# Nanobody substitutions against a DUF4158 domain

A phenylalanine, set in a loop among histidines and prolines, marked the site on this target, a DUF4158 domain-containing protein. The binder was a 119-residue nanobody. All structures and binding outcomes described here came from computation, not measurement.

Target sequence: MRRTPTISPLKPDQRSFLRRLNQVDGEYLMATGLRDKLAACALVQIGYARRHPVFPHHFVIAAAGEYYLDRIMRAD

Starting nanobody: EVQLVESGGGLVQPGGSLRLSCAASGRTSGLKVVGWFRQAPGQEREFVALILLSDGRTDYSDSAKGRFTISRDNAKNTVYLQMNSLKPEDTGVYFCAASDSSSHRNVYWGQGTQVTVSS

Here is the predicted structure of the unmutated complex.
Amino acid sequence: MRRTPTISPLKPDQRSFLRRLNQVDGEYLMATGLRDKLAACALVQIGYARRHPVFPHHFVIAAAGEYYLDRIMRAD
Amino acid sequence: EVQLVESGGGLVQPGGSLRLSCAASGRTSGLKVVGWFRQAPGQEREFVALILLSDGRTDYSDSAKGRFTISRDNAKNTVYLQMNSLKPEDTGVYFCAASDSSSHRNVYWGQGTQVTVSS
Repeated sequence: MRRTPTISPLKPDQRSFLRRLNQVDGEYLMATGLRDKLAACALVQIGYARRHPVFPHHFVIAAAGEYYLDRIMRAD
Repeated sequence: EVQLVESGGGLVQPGGSLRLSCAASGRTSGLKVVGWFRQAPGQEREFVALILLSDGRTDYSDSAKGRFTISRDNAKNTVYLQMNSLKPEDTGVYFCAASDSSSHRNVYWGQGTQVTVSS
């Protein structure tokens, strides 16, 4: 019997935006539509992303978000 | 280092227009976003508009939408804020701000330019 992962799965929109944040490797990315803005807010809430201190709707990946993506790649 | 210099502020009657300029100099090649913020006396600095330097996408505060337009001159390191249909509540000091891609969140600010909307 396989152990269940302790990481809760992200919704598809959340995972998609997190992957885009990961692709820019430490740069801020602007969320430009309602779907992306909602996904980004959810990622900030769980600590996978951080907000820019000045400019609205700009987000950067956090270490926990990098860890999540790394874990789902290894599970493949 | 990046220096930002605002210009174009002044006194204008309600319903009037002003065009603000933000000239950037120094090590500008790393900048990703430029925006305008404003501060009325006794209030916190609030966002007005921004433009992404990579592709020209813009965003506006609710109070700015439909009245203000942010743009840039591709031949110059200059960003503009065209302000139309000005109201007394638009009065304040307008600041230009810019940020680079650094995870250290470098933010550069100009000195500000006064906009006064009064009869």

Residues are numbered sequentially along each chain, without an antibody numbering scheme. In the starting model, that phenylalanine, target Phe55, lay against binder Val33, Phe37, Leu50 and Ser99. Binder Phe37, Val107 and Trp109 covered target Val54, and binder Phe47 rested on target Pro56. Each round placed substitutions in the current lead, the best nanobody so far, and was compared with it.

## Round 1: D55N+S99V

Binder Asp55 in CDR2 had no stable contact, while Ser99 in CDR3 hydrogen-bonded to target His52 and lay against target Phe55. Predicted affinity fell, and the starting design remained the current lead. The variant could not be placed reliably. Valine lacks serine's hydroxyl, but neither substitution could be singled out.

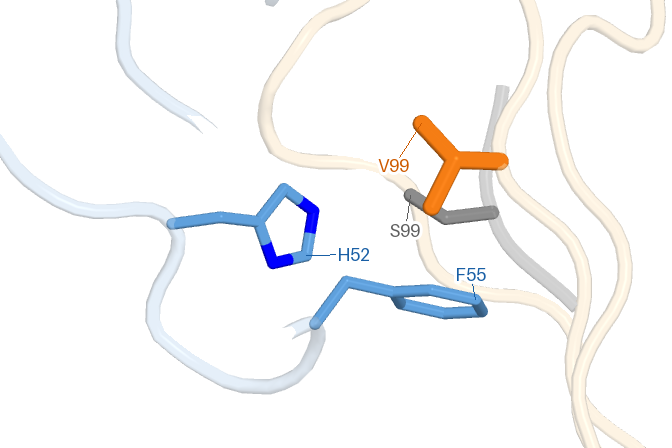
S99V near target His52 and Phe55, with the old side chain gray, the new one orange and target residues blue. Only one of the repeated predictions is pictured each time, with dashes for its possible hydrogen bonds; the description keeps to bonds found in a majority of the models.

## Round 2: V33L+R57V+A98P

Binder Val33 in CDR1 rested on target Phe55, which Ala98 in CDR3 only grazed. Arg57 in CDR2 brushed target Met30 and Thr32. Predicted affinity fell sharply, and no dependable binding mode emerged. A longer side chain at 33 or a backbone-constraining proline at 98 may have disturbed the surface facing the target's ring.

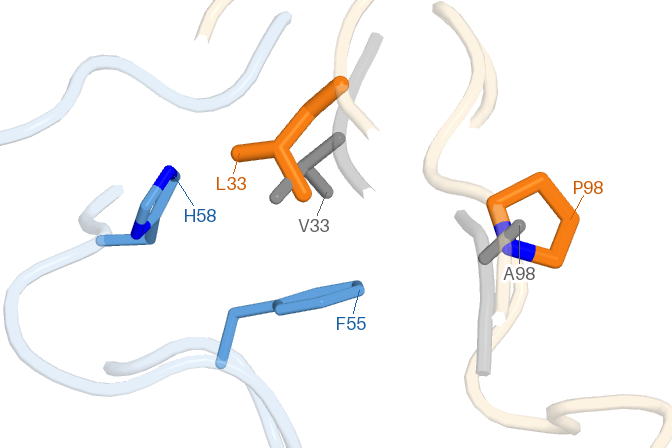
V33L and A98P with target Phe55 and His58.

## Round 3: K32N+L50K+D59S

Binder Lys32 in CDR1 skimmed target Glu27. In CDR2, Leu50 packed against target Phe55, Pro56 and His58, and Asp59 hydrogen-bonded to target His57. Together the substitutions lowered predicted affinity.

Lys50 hydrogen-bonded to target His58 and the Pro56 backbone, but Ser59 lost the His57 bond and Asn32 only grazed target Tyr28. The new bonds may not have repaid the cost of placing a charge in a largely nonpolar patch.

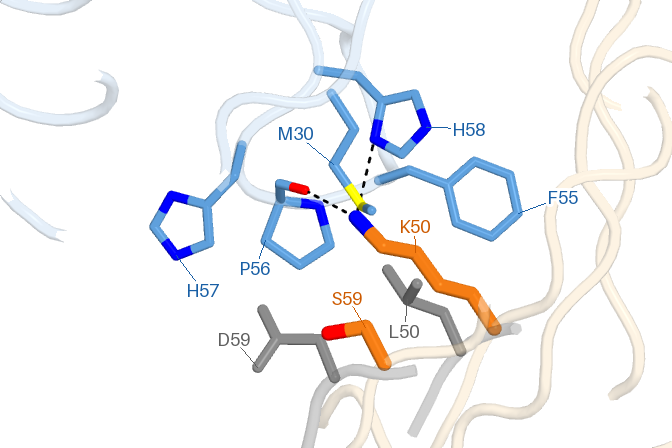
L50K and D59S with target Met30, Phe55, Pro56, His57 and His58.

## Round 4: L52F+S103I

Binder Leu52 in CDR2 leaned on target Met30, and Ser103 in CDR3 had no lasting partner. A large fall in predicted affinity followed, with the nanobody's placement uncertain. The bulkier ring may have fitted poorly beside the methionine, though Ile103 could also have been responsible.

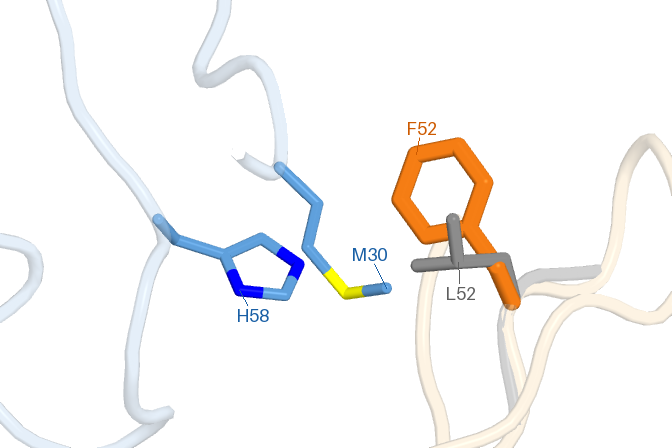
L52F, laid onto the earlier design's pose, near target Met30 and His58.

## Round 5: S101R+R105D

In the binder's CDR3, Ser101 touched target Glu27, and Arg105 sat near the similarly charged target Arg50. Predicted affinity rose, and this variant became the current lead.

Arg101 formed a salt bridge with target Glu27. Asp105 hydrogen-bonded to target Tyr28 and packed against that ring and target Pro53. The likely explanation was better charge matching, with an attraction added and a repulsion removed.

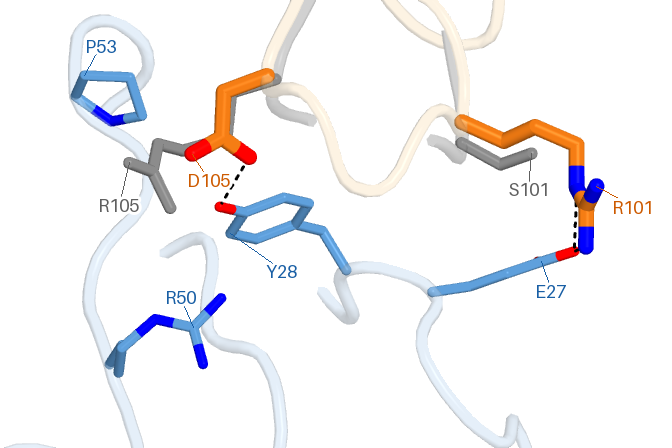
S101R and R105D with target Glu27, Tyr28, Arg50 and Pro53.

## Round 6: G35S+L52N+S99T

Binder Gly35 in CDR1 lay at the edge of target Phe55, Leu52 touched target Met30, and Ser99 met target His52 and Phe55. Predicted affinity fell steeply, and no convincing complex formed. Added bulk at 35 and 99 might have crowded the phenylalanine, but there were no reliable contacts to confirm this.

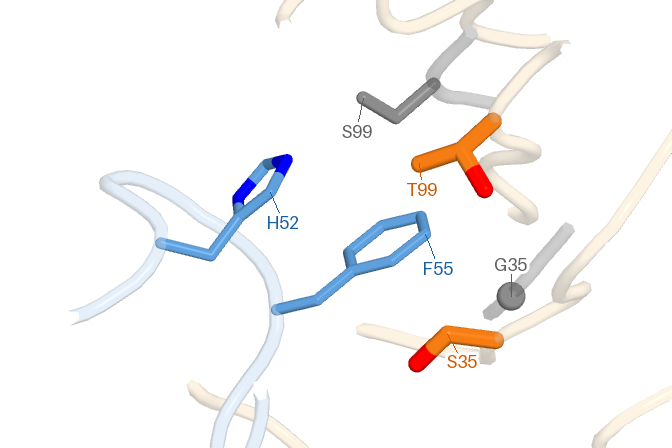
S99T and G35S with target His52 and Phe55.

## Round 7: R101F+V107Y

Binder Arg101 held the salt bridge to target Glu27, and Val107 in CDR3 covered target Val54. With both made aromatic, predicted affinity fell.

Phe101 reached target Tyr28, His52, Phe55 and His58, and Tyr107 lay on target Pro53 and Val54. However, the salt bridge disappeared, and binder Leu50 lost target Met30 and Pro56. The added aromatic packing apparently did not offset those losses.

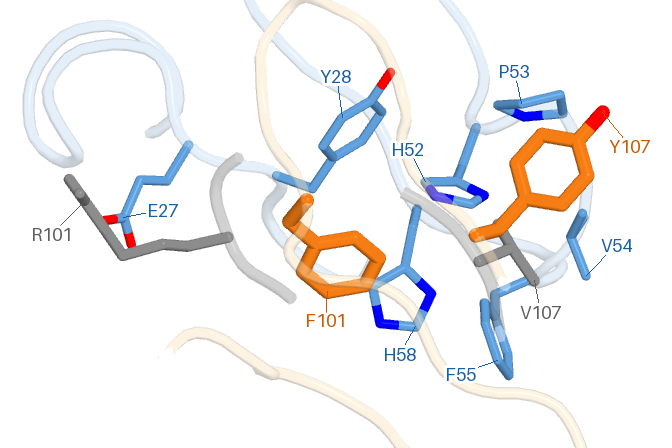
R101F and V107Y with target Glu27, Tyr28, His52, Pro53, Val54, Phe55 and His58.

## Round 8: K32L+H104E

Binder Lys32 made only glancing contact with target Glu27, and His104 in CDR3 had no steady partner. Predicted affinity was essentially unchanged, so the pair was not kept. Leu32 merely brushed target Tyr28 and His58, and Glu104 stayed unengaged, suggesting that both positions were peripheral.

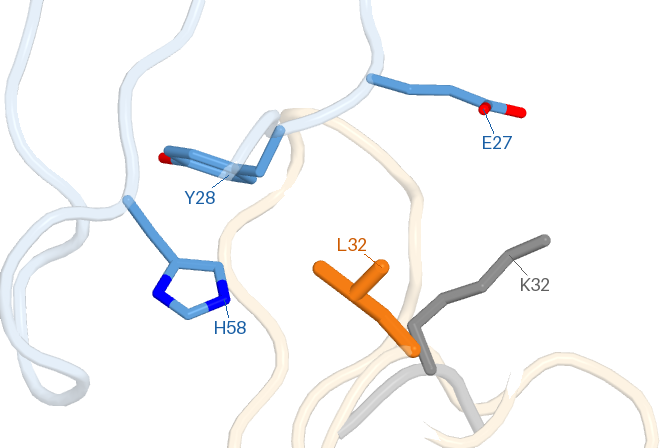
K32L with target Glu27, Tyr28 and His58.

## Round 9: V33L+D105Y

Binder Val33 touched target Phe55, while Asp105 hydrogen-bonded to target Tyr28 and lay against target Pro53. The result was a large fall in predicted affinity.

Leu33 spread across target Tyr28, Phe55 and His58. Tyr105 packed on target Tyr28, Arg50, Pro53 and Val60 and hydrogen-bonded to Arg50. These broader contacts did not explain the fall. Losing the negative charge may have mattered, and Leu33 had also appeared in the large fall of round 2.

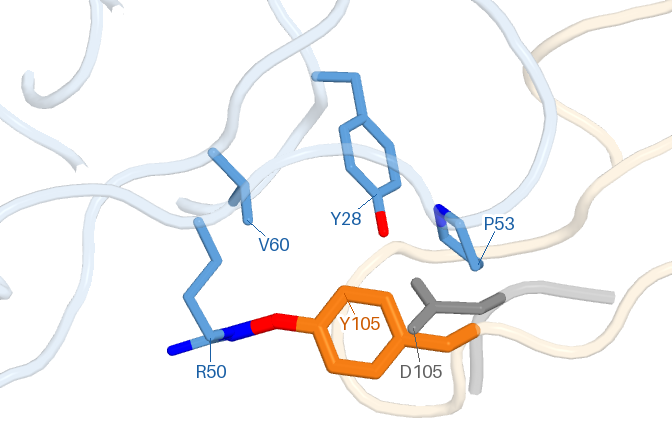
D105Y with target Tyr28, Arg50, Pro53 and Val60.

## Round 10: K32L+S99M+H104E

The pair from round 8 returned alongside a substitution of binder Ser99, which hydrogen-bonded to target His52 and touched target Phe55. This time predicted affinity rose, and all three substitutions entered the current lead.

Met99 packed against target Tyr28, His52, Phe55 and His58. Leu32 touched target Glu27, Glu104 grazed target Tyr28, and binder Asp105 gained a salt bridge to target Arg50. Since the pair alone had been neutral, the gain pointed to methionine, whose flexible, nonpolar side chain probably fitted among the rings.

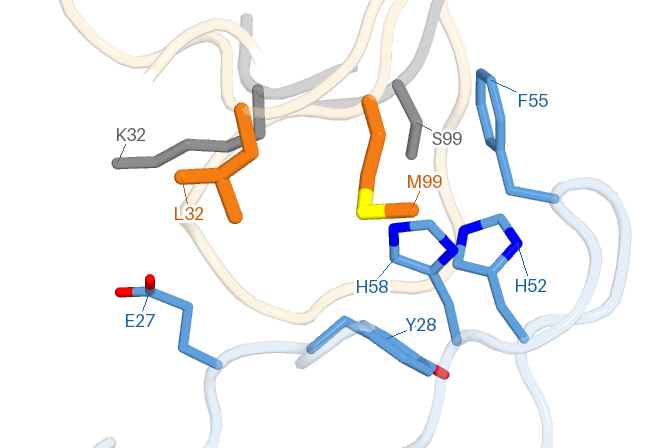
S99M and K32L with target Glu27, Tyr28, His52, Phe55 and His58.

## Round 11: G35V+L50T+A98S

Binder Gly35 and Ala98 bordered target Phe55, and Leu50 spanned target Met30, Phe55, Pro56 and His58. Predicted affinity fell far below that of the current lead, and the model offered no trustworthy pose. Valine may have crowded the ring, while threonine would have offered less nonpolar surface than leucine.

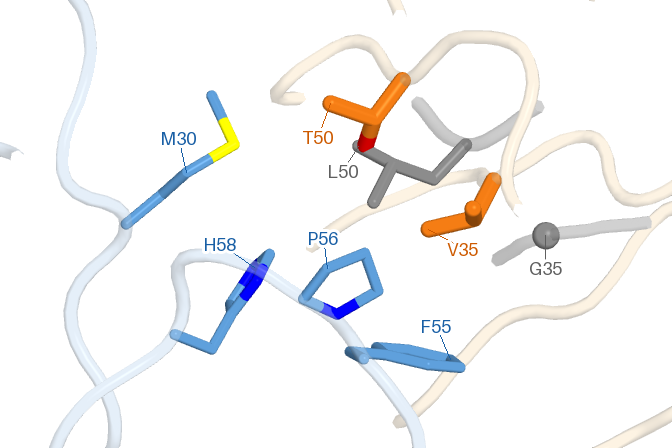
L50T and G35V with target Met30, Phe55, Pro56 and His58.

## Round 12: R101S+D105R

These substitutions restored the starting residues where binder Arg101 paired with target Glu27 and binder Asp105 engaged target Tyr28, Arg50 and Pro53. Predicted affinity fell. Ser101 scarcely reached the glutamate, and Arg105 found no stable partner. The loss of both salt bridges supported the charge-matching explanation without separating the two positions.

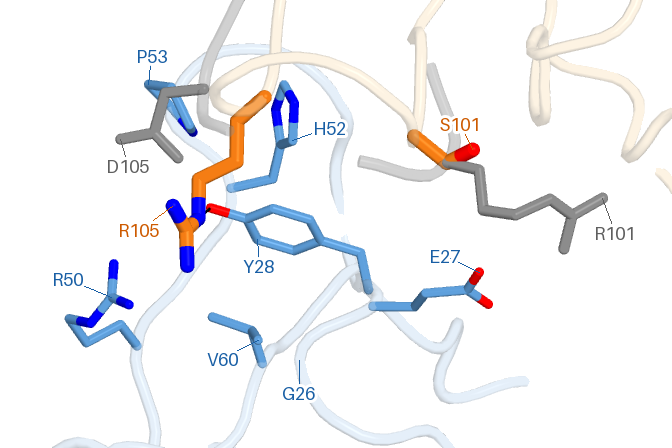
D105R and R101S with target residues including Glu27, Tyr28, Arg50 and Pro53.

## Round 13: L52T+D59Y

Binder Leu52 rested on target Met30, while Asp59 by now only skimmed target His57. Predicted affinity held about level, and the current lead was retained. Thr52 made little contact, but Tyr59 packed against target Met30, Pro56 and His57 and hydrogen-bonded to His57. A gain at 59 may have balanced a loss at 52.

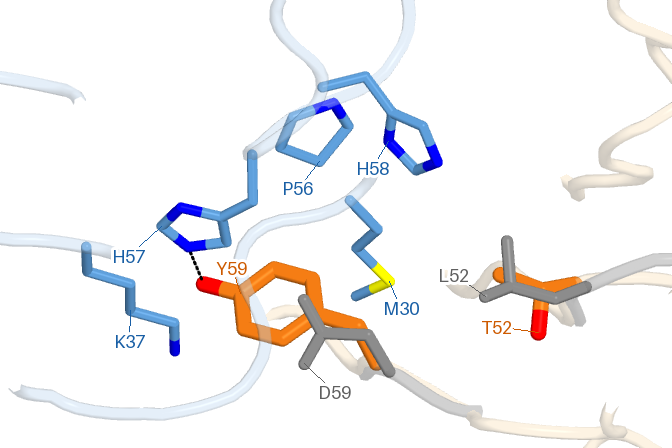
D59Y and L52T with target Met30, Lys37, Pro56, His57 and His58.

## Round 14: L32F+L52G+M99Q

Binder Leu32 touched target Glu27, Leu52 touched target Met30, and Met99 sat among the target's rings. Predicted affinity fell heavily.

Phe32 packed on target Tyr28 and His58, and Gly52 made no steady contact. Gln99 hydrogen-bonded to target His52 and kept Phe55 but no longer packed on Tyr28 or His58. Binder Asp105 also lost its salt bridge. Reduced nonpolar packing at 52 and 99 was a plausible cause.

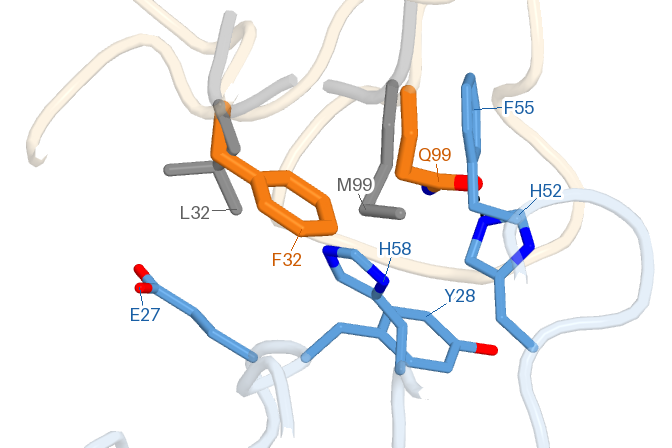
M99Q and L32F with target Glu27, Tyr28, His52, Phe55 and His58.

## Round 15: L32K+M99V

Binder Leu32 lay against target Glu27, and Met99 against target Tyr28, His52, Phe55 and His58. Replacing them brought a fall in predicted affinity.

Lys32 hydrogen-bonded to the backbone of target Tyr28, while Val99 retained only Phe55. Binder Glu104 approached the like-charged target Glu27, and Asp105 lost its salt bridge. Valine was probably too short to stand in for methionine.

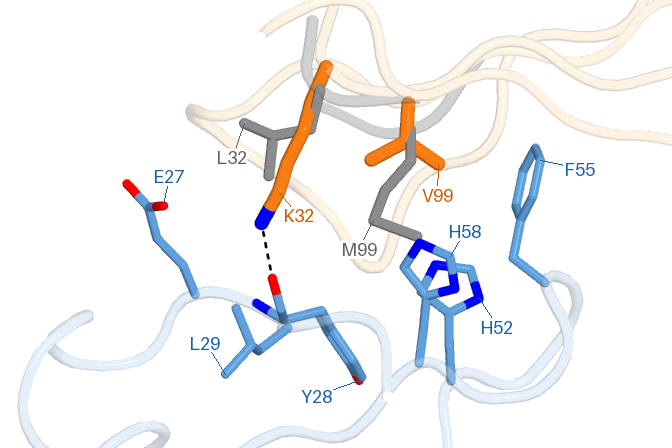
M99V and L32K with target Glu27, Tyr28, Leu29, His52, Phe55 and His58.

## Round 16: V33P+D59Q

Binder Val33 packed against target Phe55 and His58, and Asp59 lightly touched target His57. Predicted affinity fell by a wide margin, leaving no credible pose. Proline removes a backbone hydrogen-bond donor and may have distorted CDR1, although Gln59 could not be excluded.

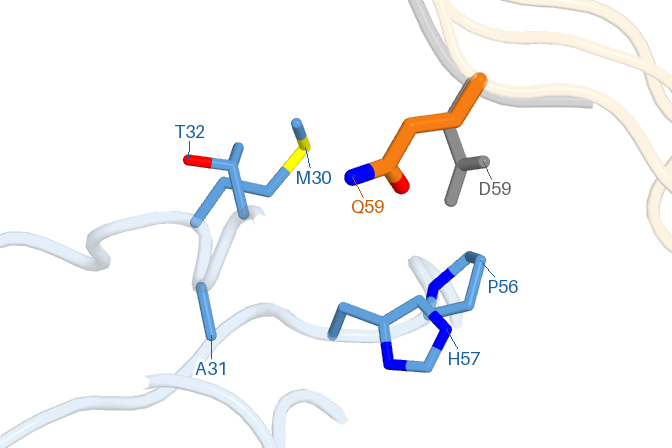
D59Q, laid onto the earlier design's pose, with target Met30, Ala31, Thr32, Pro56 and His57.

## Round 17: R57I+D100K

Binder Arg57 now lay on target Thr32, and Asp100 in CDR3 had no regular contact. Predicted affinity rose, and both substitutions were carried forward.

Ile57 kept the contact with target Thr32, and Lys100 remained unpaired. Elsewhere, binder Ser102 formed a backbone-to-backbone hydrogen bond with target Tyr28, Asp105 gained a backbone hydrogen bond to target His52, and Asp59 met target Met30. Binder Leu50 lost target Phe55, and Leu32 lost target Glu27. The benefit may have come indirectly, through resettled loops, and could not be assigned to either substitution.

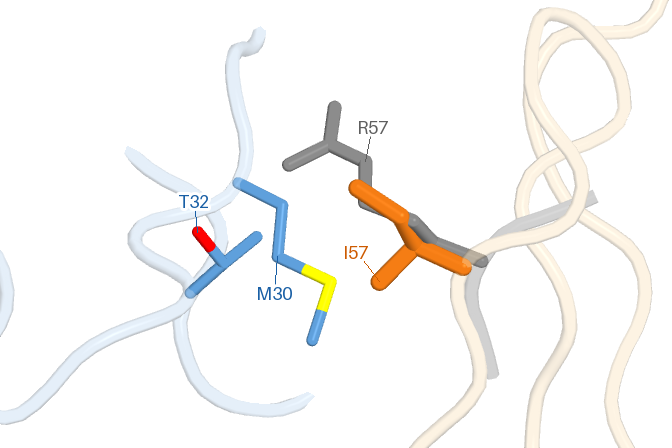
R57I with target Met30 and Thr32.

## Round 18: L32N+L50F+L52D

Binder Leu32 now packed on target Tyr28, Leu50 on target Met30 and Pro56, and Leu52 on target Met30. Exchanging these leucines produced a steep fall in predicted affinity.

Phe50 contacted target Met30, Phe55, His57 and His58, but Asn32 and Asp52 barely reached their neighbors. The backbone bonds gained in round 17 vanished, though binder Ser103 formed one with target Gly26. A charge beside the methionine and a bulkier residue at 50 may have shifted the fit.

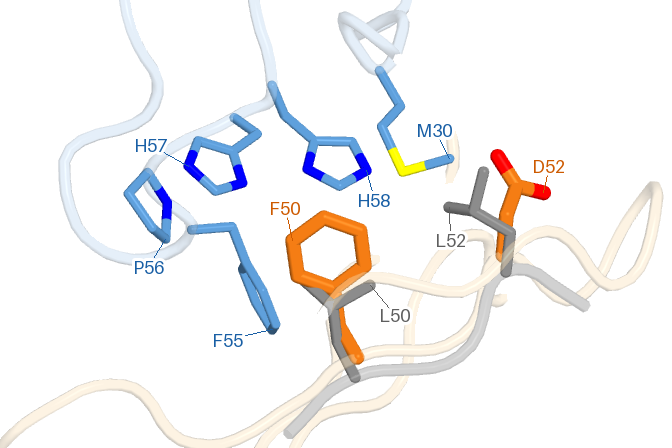
L50F and L52D with target Met30, Phe55, Pro56, His57 and His58.

## Round 19: V33D+L52V

Binder Val33 sat against target Phe55, and Leu52 against target Met30. Predicted affinity fell sharply, so the current lead stood.

Asp33 kept target Phe55 and hydrogen-bonded to target His58, while Val52 only grazed target Met30. Binder Ser102 and Asp105 lost their backbone bonds, although Arg101 gained one to target Tyr28. Placing a carboxylate against the phenylalanine probably cost more than its hydrogen bond returned.

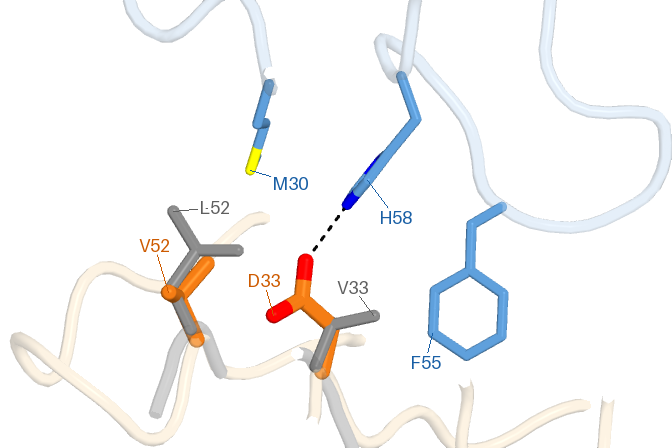
V33D and L52V with target Met30, Phe55 and His58.

## What the predictions favored

The best design came from round 17 and carried K32L+R57I+S99M+D100K+S101R+H104E+R105D. Its predicted affinity was far above that of the starting nanobody, and its interface was modelled with moderate confidence.

Final nanobody: EVQLVESGGGLVQPGGSLRLSCAASGRTSGLLVVGWFRQAPGQEREFVALILLSDGITDYSDSAKGRFTISRDNAKNTVYLQMNSLKPEDTGVYFCAAMKRSSEDNVYWGQGTQVTVSS

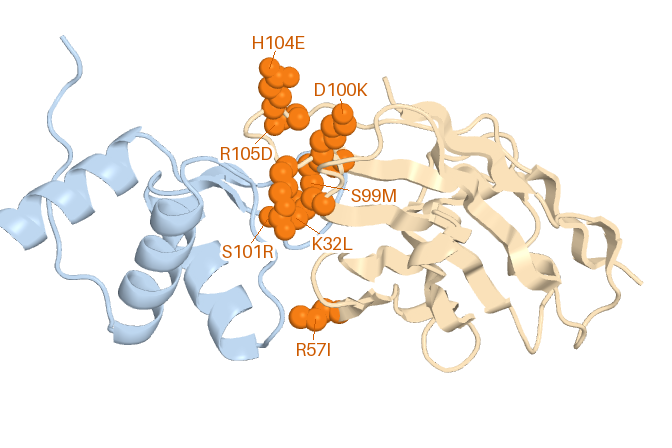
The final complex, with the target pale blue, the binder pale orange and side chains that differ from the start shown as orange spheres.

The predictions favored nonpolar cover over target Val54, Phe55 and Pro56, supplied by binder Val33, Phe37, Phe47, Val107 and Trp109, with leucines at 50 and 52 against target Met30. The clearest individual preference was for a long, flexible, nonpolar side chain at binder position 99, where methionine reached target Tyr28, His52, Phe55 and His58.

Beside this core, they favored Asp105, facing target Arg50 and Tyr28, together with Arg101, although the latter's salt bridge to target Glu27 was not among the final contacts. Binder Ile57 on target Thr32 was favored along with Lys100, while positions 32 and 104 appeared more permissive.

The predictions argued against charges in the nonpolar core, arginine near target Arg50, replacing binder Val33 or Leu50, and enlarging Gly35, though these changes were all tested in combinations. Extra contacts or hydrogen bonds often accompanied lower predicted affinity, so the better guide was whether a side chain's size and charge suited its place on the target.